Engineer: A helical phenylalanine sits among the nonpolar residues of this site on an XRE family transcriptional regulator from Bacillales.

The target is: MEYGAILRACRKRKGWTQEDLAHELDIEQADVSRFENDRKELPMTLFQKWAMVTGSQDVLVAFIAGMEGMSILTNILSTVGTSVIGGFISFLL

The starting minibinder is: SSPAERRAALREFIRRALAQPDGRGRIVEYVYQLAKRPPDIQNEIDAIIALSALRKNGHDAAADVRALLERTDDPESRRRLRFLLDVVEDD

Computed backbone of the complex, before any changes:
Amino acid sequence: MEYGAILRACRKRKGWTQEDLAHELDIEQADVSRFENDRKELPMTLFQKWAMVTGSQDVLVAFIAGMEGMSILTNILSTVGTSVIGGFISFLL
Amino acid sequence: SSPAERRAALREFIRRALAQPDGRGRIVEYVYQLAKRPPDIQNEIDAIIALSALRKNGHDAAADVRALLERTDDPESRRRLRFLLDVVEDD
Repeated sequence: MEYGAILRACRKRKGWTQEDLAHELDIEQADVSRFENDRKELPMTLFQKWAMVTGSQDVLVAFIAGMEGMSILTNILSTVGTSVIGGFISFLL
Repeated sequence: SSPAERRAALREFIRRALAQPDGRGRIVEYVYQLAKRPPDIQNEIDAIIALSALRKNGHDAAADVRALLERTDDPESRRRLRFLLDVVEDD
């Protein structure tokens, strides 16, 4: 899945530079750029942190709600453990 | 009528539009209609997806949003378009 433009929108809503976000997420600024330009795939757990630190949980919920349910589960299972899946499903329901 | 159905319909609209000579203009006009509506998170997401699709297909989406700003007098609609411009401009 390609999240880049949505991720950039979350950062821009906060008024942060890529460096600001990179510091907050404890990742490289170059990786923020790669994620925002769809050059690198973003793990779902990092997507959650991205939305959380930018105050954009409403955007994350709305974007995920537009995904088919099996696609959501497949991405979660491929990137995160069972305990995260439980929290994610509760968040969606 | 679900968010997933709405999103699928948007992707199909974009796909069909980009296959046509006037498709860029139809997508830009759709973004304009979304920006003229009251604030709605799904409208914002749809506008971002549509503009991203234009960029990925080699179109200057920032120029398209600037052209919409030239046509727009309403301060709220202008605020929404300026945010979209910020999202689609190169850093």

Analyst: Every structure and effect here comes from a computed model of the interface, not from measurement.

Engineer: Binder Ile41, in helix 3, rests on target Asp58, Val59 and Ala62. Does Ile41His compromise binding?

Analyst: No, it's a predicted improvement and becomes the baseline. Histidine keeps those neighbours, and its polar ring probably suits the aspartate better.

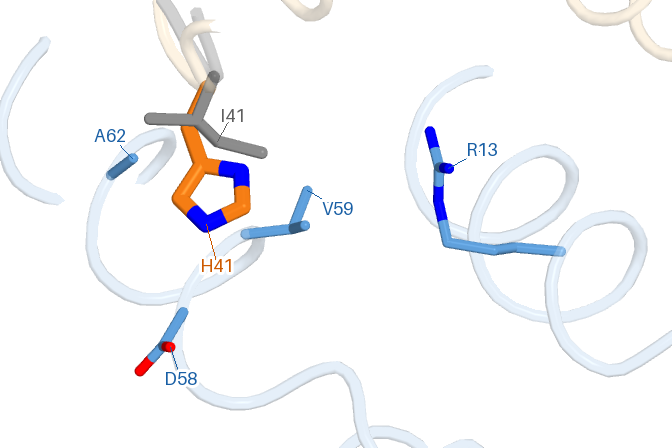
Ile41His beside target Asp58, Val59 and Ala62, with the old side chain gray, the new one orange and target residues blue. Dashes in these pictures mark polar contacts in a single prediction; the text counts only contacts that most of the models share.

Engineer: Binder Gln42 touches target Ala62 and hydrogen-bonds to its backbone. Does Gln42Arg improve recognition?

Analyst: No, predicted recognition worsens. Arginine finds no lasting partner, so the lost bond is the likely cost.

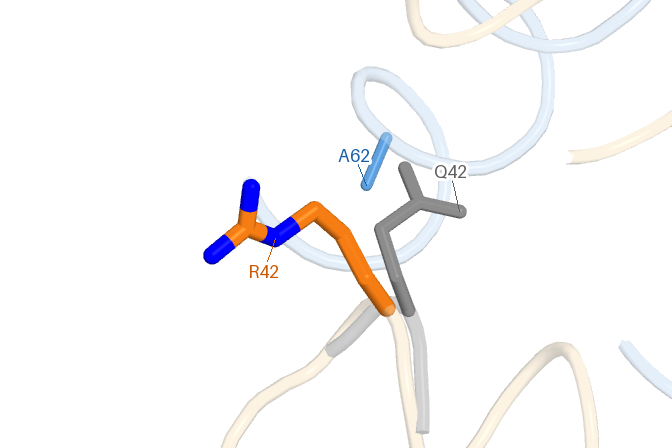
Gln42Arg beside target Ala62.

Engineer: Binder Ile49 only grazes target Phe63. Is Ile49Leu an upgrade or a downgrade?

Analyst: A predicted upgrade, and we keep it. Leucine settles against target Ile6 and Phe63, suggesting that branching farther from the backbone fits this nonpolar patch better.

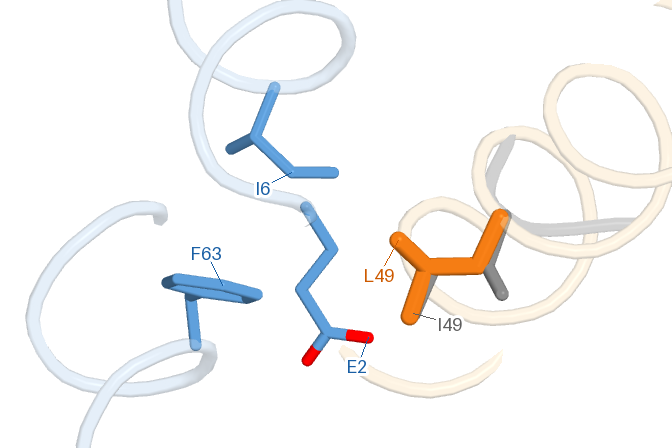
Ile49Leu near target Ile6 and Phe63.

Engineer: Binder Ile45 lies against target Ile6, Ala62 and Phe63. Does Ile45Gln compromise binding?

Analyst: Yes, severely, in the prediction. Glutamine still meets Ile6 and Phe63 and hydrogen-bonds to the target's Val59 backbone, but the binder shifts position. That bond probably cannot repay burying a polar amide.

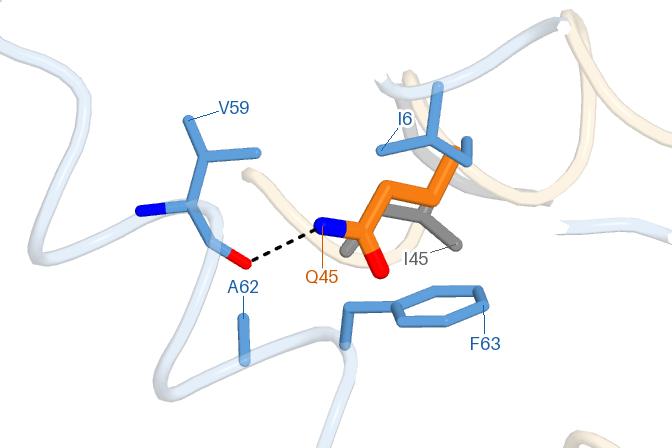
Ile45Gln among target Ile6, Val59, Ala62 and Phe63.

Engineer: Binder Ala4, in helix 1, skims target Ala65, Gly66 and Met67. Binder Asp86, in helix 5, salt-bridges target Lys12. Does Ala4Glu+Asp86Tyr improve recognition?

Analyst: Yes, predicted recognition improves, and both join the baseline. Glutamate lies along target Met67, Glu68, Gly69 and Ser71, hydrogen-bonding to the last two. Tyrosine stays against Lys12, replacing the salt bridge with backbone-mediated hydrogen bonds. Either edit could be responsible.

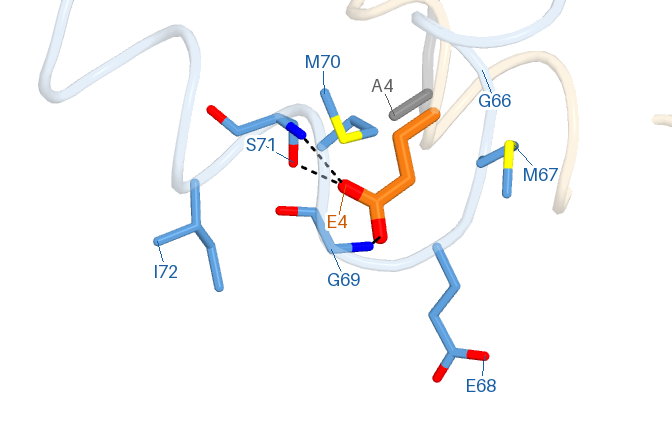
Ala4Glu beside target Met67, Glu68, Gly69 and Ser71.

Engineer: Binder Ile48 contacts target Ala5 and Ile6. Is Ile48Leu an upgrade or a downgrade?

Analyst: Neither; a predicted sideways move, so isoleucine stays. Leucine covers target Ile6 and Ala9, apparently an even exchange of nonpolar surface.

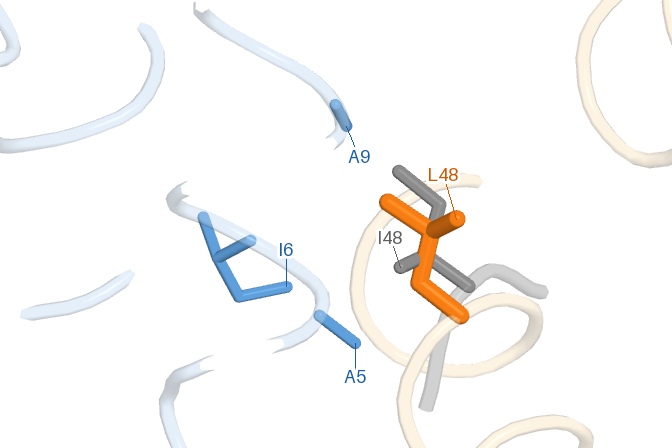
Ile48Leu near target Ala5, Ile6 and Ala9.

Engineer: Binder Lys56 forms a salt bridge with target Asp38. Does Lys56Asn compromise binding?

Analyst: No, predicted binding matches the baseline, which stands. Asparagine holds no stable contact, suggesting the bridge adds little.

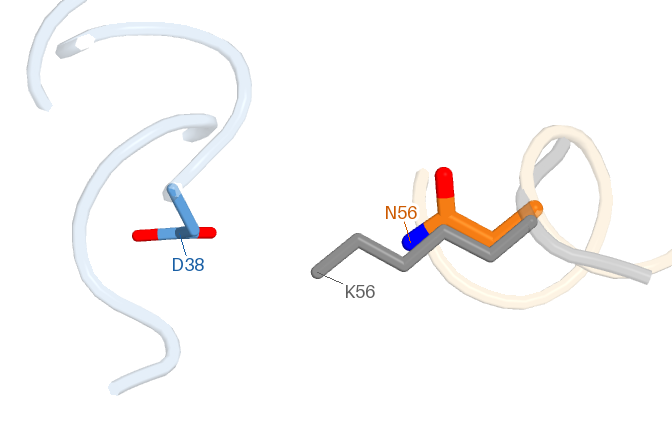
Lys56Asn beside target Asp38.

Engineer: Binder Val87 touches target Ala9, and its backbone hydrogen-bonds to target Arg8. Does Val87Tyr improve recognition?

Analyst: No; modelled recognition is unaffected, so valine stays. Tyrosine keeps both contacts and also touches and hydrogen-bonds to target Arg13. The contacts don't explain the lack of gain.

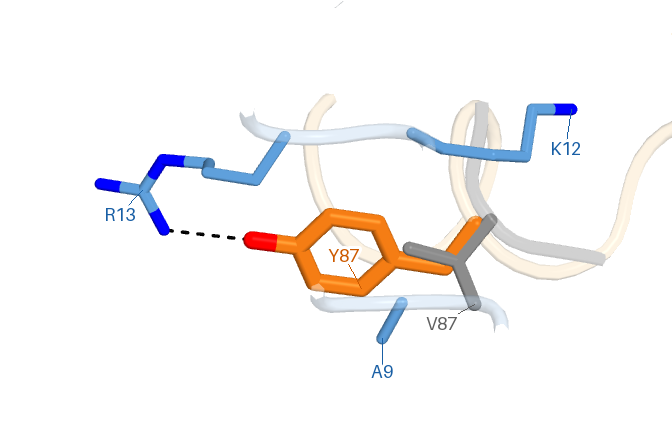
Val87Tyr near target Ala9, Lys12 and Arg13.

Engineer: Binder Gln42 still bonds to the target's Ala62 backbone. Is Gln42Val an upgrade or a downgrade?

Analyst: A predicted downgrade. Valine's side chain cannot make that bond, and binder His41 also loses touch with Ala62. As with arginine, glutamine's particular reach and bonding geometry seem to be missed.

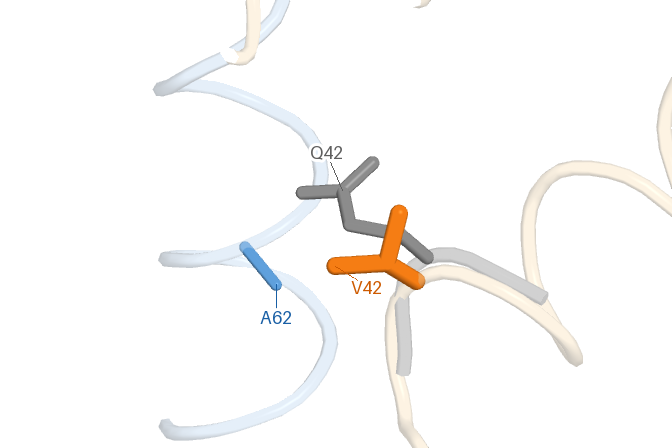
Gln42Val beside target Ala62.

Engineer: Binder Pro3 rests on target Ala65. Does Pro3Tyr compromise binding?

Analyst: No, computed binding is level, and proline remains. Tyrosine meets only the same alanine, which probably offers a large ring little extra surface.

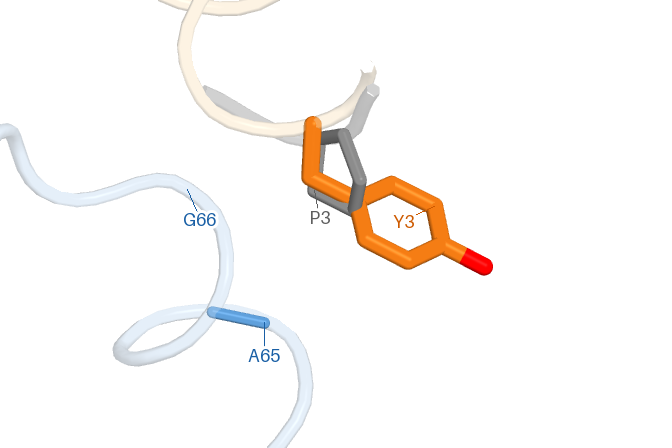
Pro3Tyr near target Ala65 and Gly66.

Engineer: Binder Leu49 sits against target Ile6 and Phe63, while binder Asp90, in the tail, brushes target Arg8 and Lys12. Does Leu49Trp+Asp90Asn improve recognition?

Analyst: No, predicted recognition worsens sharply. The binder cannot be placed reliably, so its contacts are unknown. Tryptophan may be too bulky, but its effect can't be separated from the lost charge.

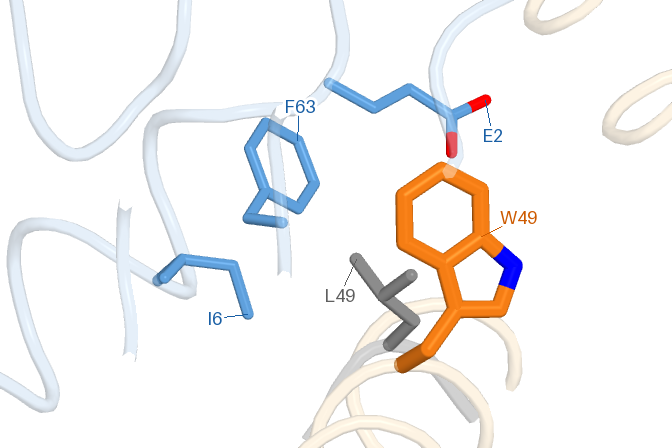
Leu49Trp, overlaid on the earlier design's pose, near target Glu2, Ile6 and Phe63.

Engineer: Binder Glu44 salt-bridges target Arg13. Is Glu44Ser an upgrade or a downgrade?

Analyst: A modelled downgrade. Short, neutral serine keeps no steady hold on the target, suggesting this charge pair matters.

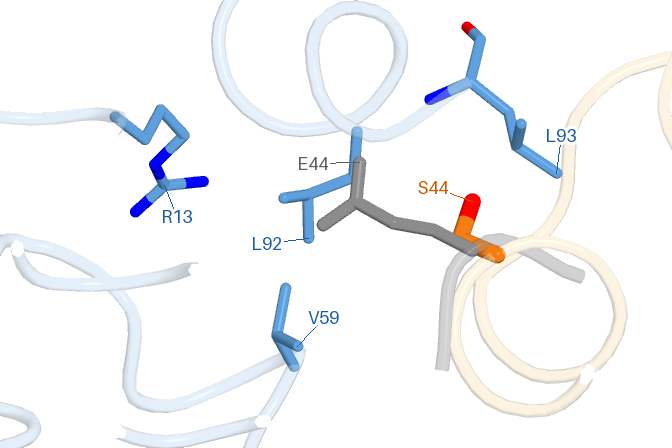
Glu44Ser near target Arg13 and Val59.

Engineer: Back to binder Leu49, on target Ile6 and Phe63. Does Leu49Glu compromise binding?

Analyst: Yes, it compromises predicted binding. Glutamate gives up both contacts, and binder Ile45 also loses Ile6. A carboxylate is probably unwelcome on this nonpolar patch.

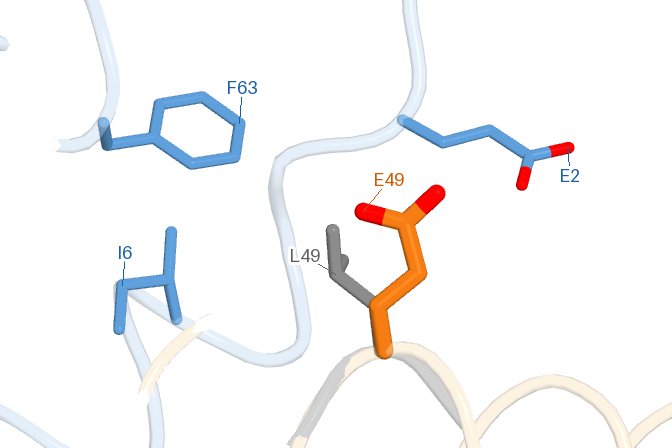
Leu49Glu near target Glu2, Ile6 and Phe63.

Engineer: Binder Glu4 follows the target's Met67 loop, hydrogen-bonding to Gly69 and Ser71. Does Glu4Ile improve recognition?

Analyst: No; predicted recognition is unaffected, and glutamate stays. Isoleucine touches target Gly66 and Met67 without those bonds, so they seem dispensable, or replaceable by nonpolar contact.

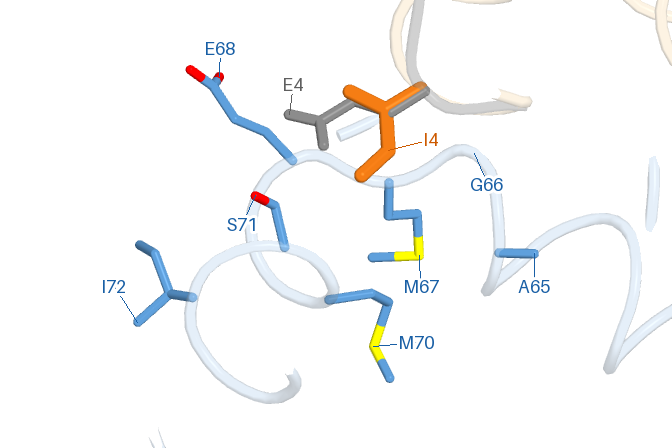
Glu4Ile beside target Gly66, Met67, Glu68 and Ser71.

Engineer: Binder Phe83 leans on target Arg13. Is Phe83His an upgrade or a downgrade?

Analyst: Neither, by prediction, so phenylalanine remains. Histidine meets the same arginine, which apparently accepts either flat ring.

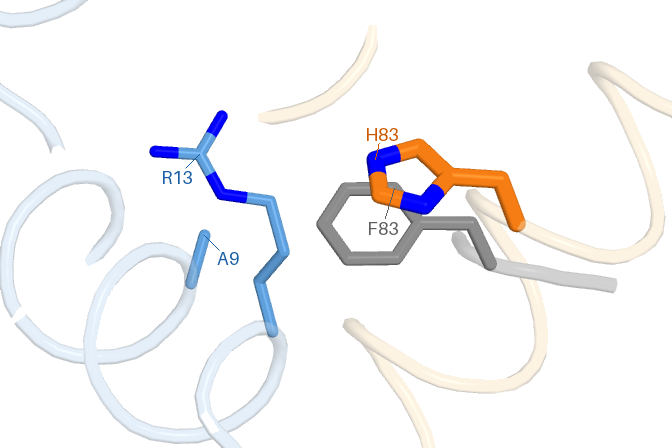
Phe83His near target Ala9 and Arg13.

Engineer: Binder Ser52 scarcely reaches target Ala5. Does Ser52Thr compromise binding?

Analyst: No, it's expected to match the baseline, which keeps serine. Threonine makes fuller contact with Ala5, but one added methyl is probably too little to matter.

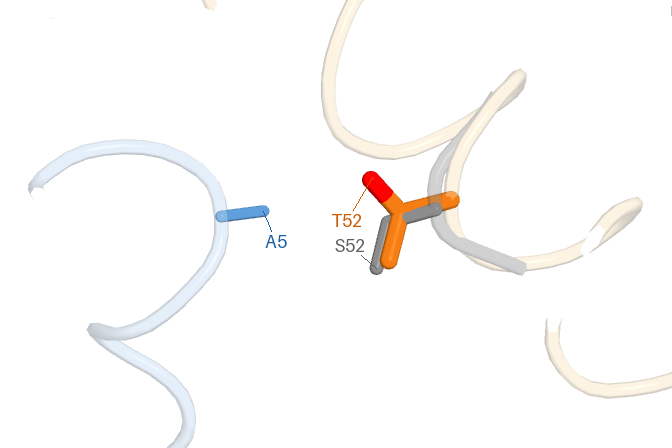
Ser52Thr beside target Ala5.

Engineer: Binder Ile48 touches target Ala5 and Ile6, and binder Tyr86 lies against and hydrogen-bonds with target Lys12. Does Ile48Val+Tyr86Phe improve recognition?

Analyst: No, predicted recognition is far worse. Valine keeps both neighbours and adds target Ala9. Phenylalanine retains the packing and its own backbone's bond to Lys12, but loses the bond to that lysine's backbone. These modest changes don't explain so large a drop, and neither edit can be singled out.

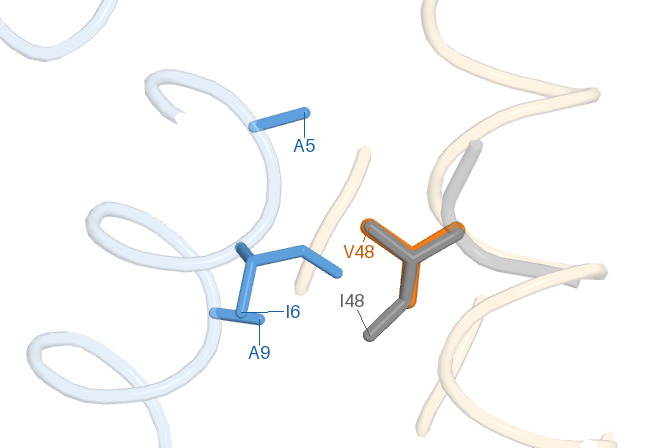
Ile48Val near target Ala5, Ile6 and Ala9.

Engineer: Take binder Tyr86 alone, with those same Lys12 contacts. Is Tyr86Met an upgrade or a downgrade?

Analyst: Neither; a predicted sideways move, so tyrosine stays. Methionine keeps and loses the same contacts as phenylalanine, suggesting that neither a ring nor the bond to the lysine's backbone is essential.

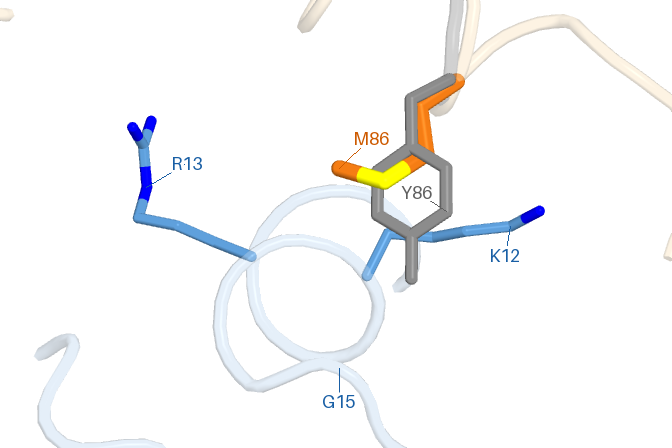
Tyr86Met near target Lys12, Arg13 and Gly15.

Engineer: Which design comes out best?

Analyst: The one carrying Ala4Glu+Ile41His+Ile49Leu+Asp86Tyr, predicted to bind far better than the start: SSPEERRAALREFIRRALAQPDGRGRIVEYVYQLAKRPPDHQNEIDAILALSALRKNGHDAAADVRALLERTDDPESRRRLRFLLYVVEDD

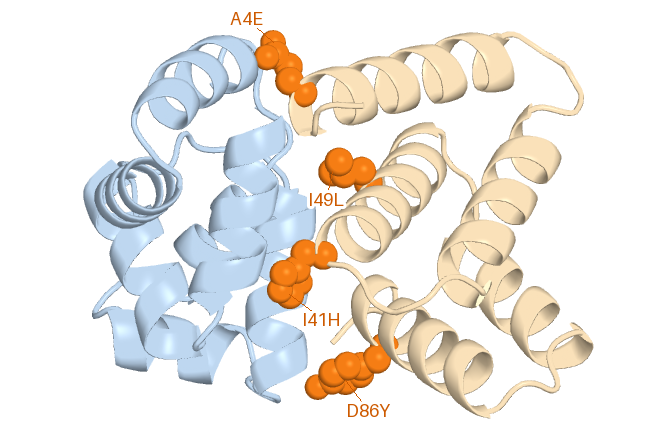
The whole final complex, with the target pale blue, the binder pale orange and side chains that differ from the start as orange spheres.

Engineer: What does this target want from a binder?

Analyst: The predictions favor a nonpolar face on binder helix 3: Ile45 and Leu49 against target Ile6 and Phe63, with isoleucine or leucine at 48. Around it, they favor binder His41, which hydrogen-bonds to target Asp58 in the final model, Gln42 bonding to the target's Ala62 backbone, and Glu44 pairing with target Arg13.

Binder positions 4 and 86 improve as a pair, though isoleucine at 4 or methionine at 86 serves about as well. Positions 3, 52, 56, 83 and 87 tolerate the replacements tried, without gain.

The predictions argue against glutamine at 45, a negative charge at 49, and giving up the polar contacts at 42 or 44. They also disfavor Leu49Trp+Asp90Asn and Ile48Val+Tyr86Phe, each judged only as a pair.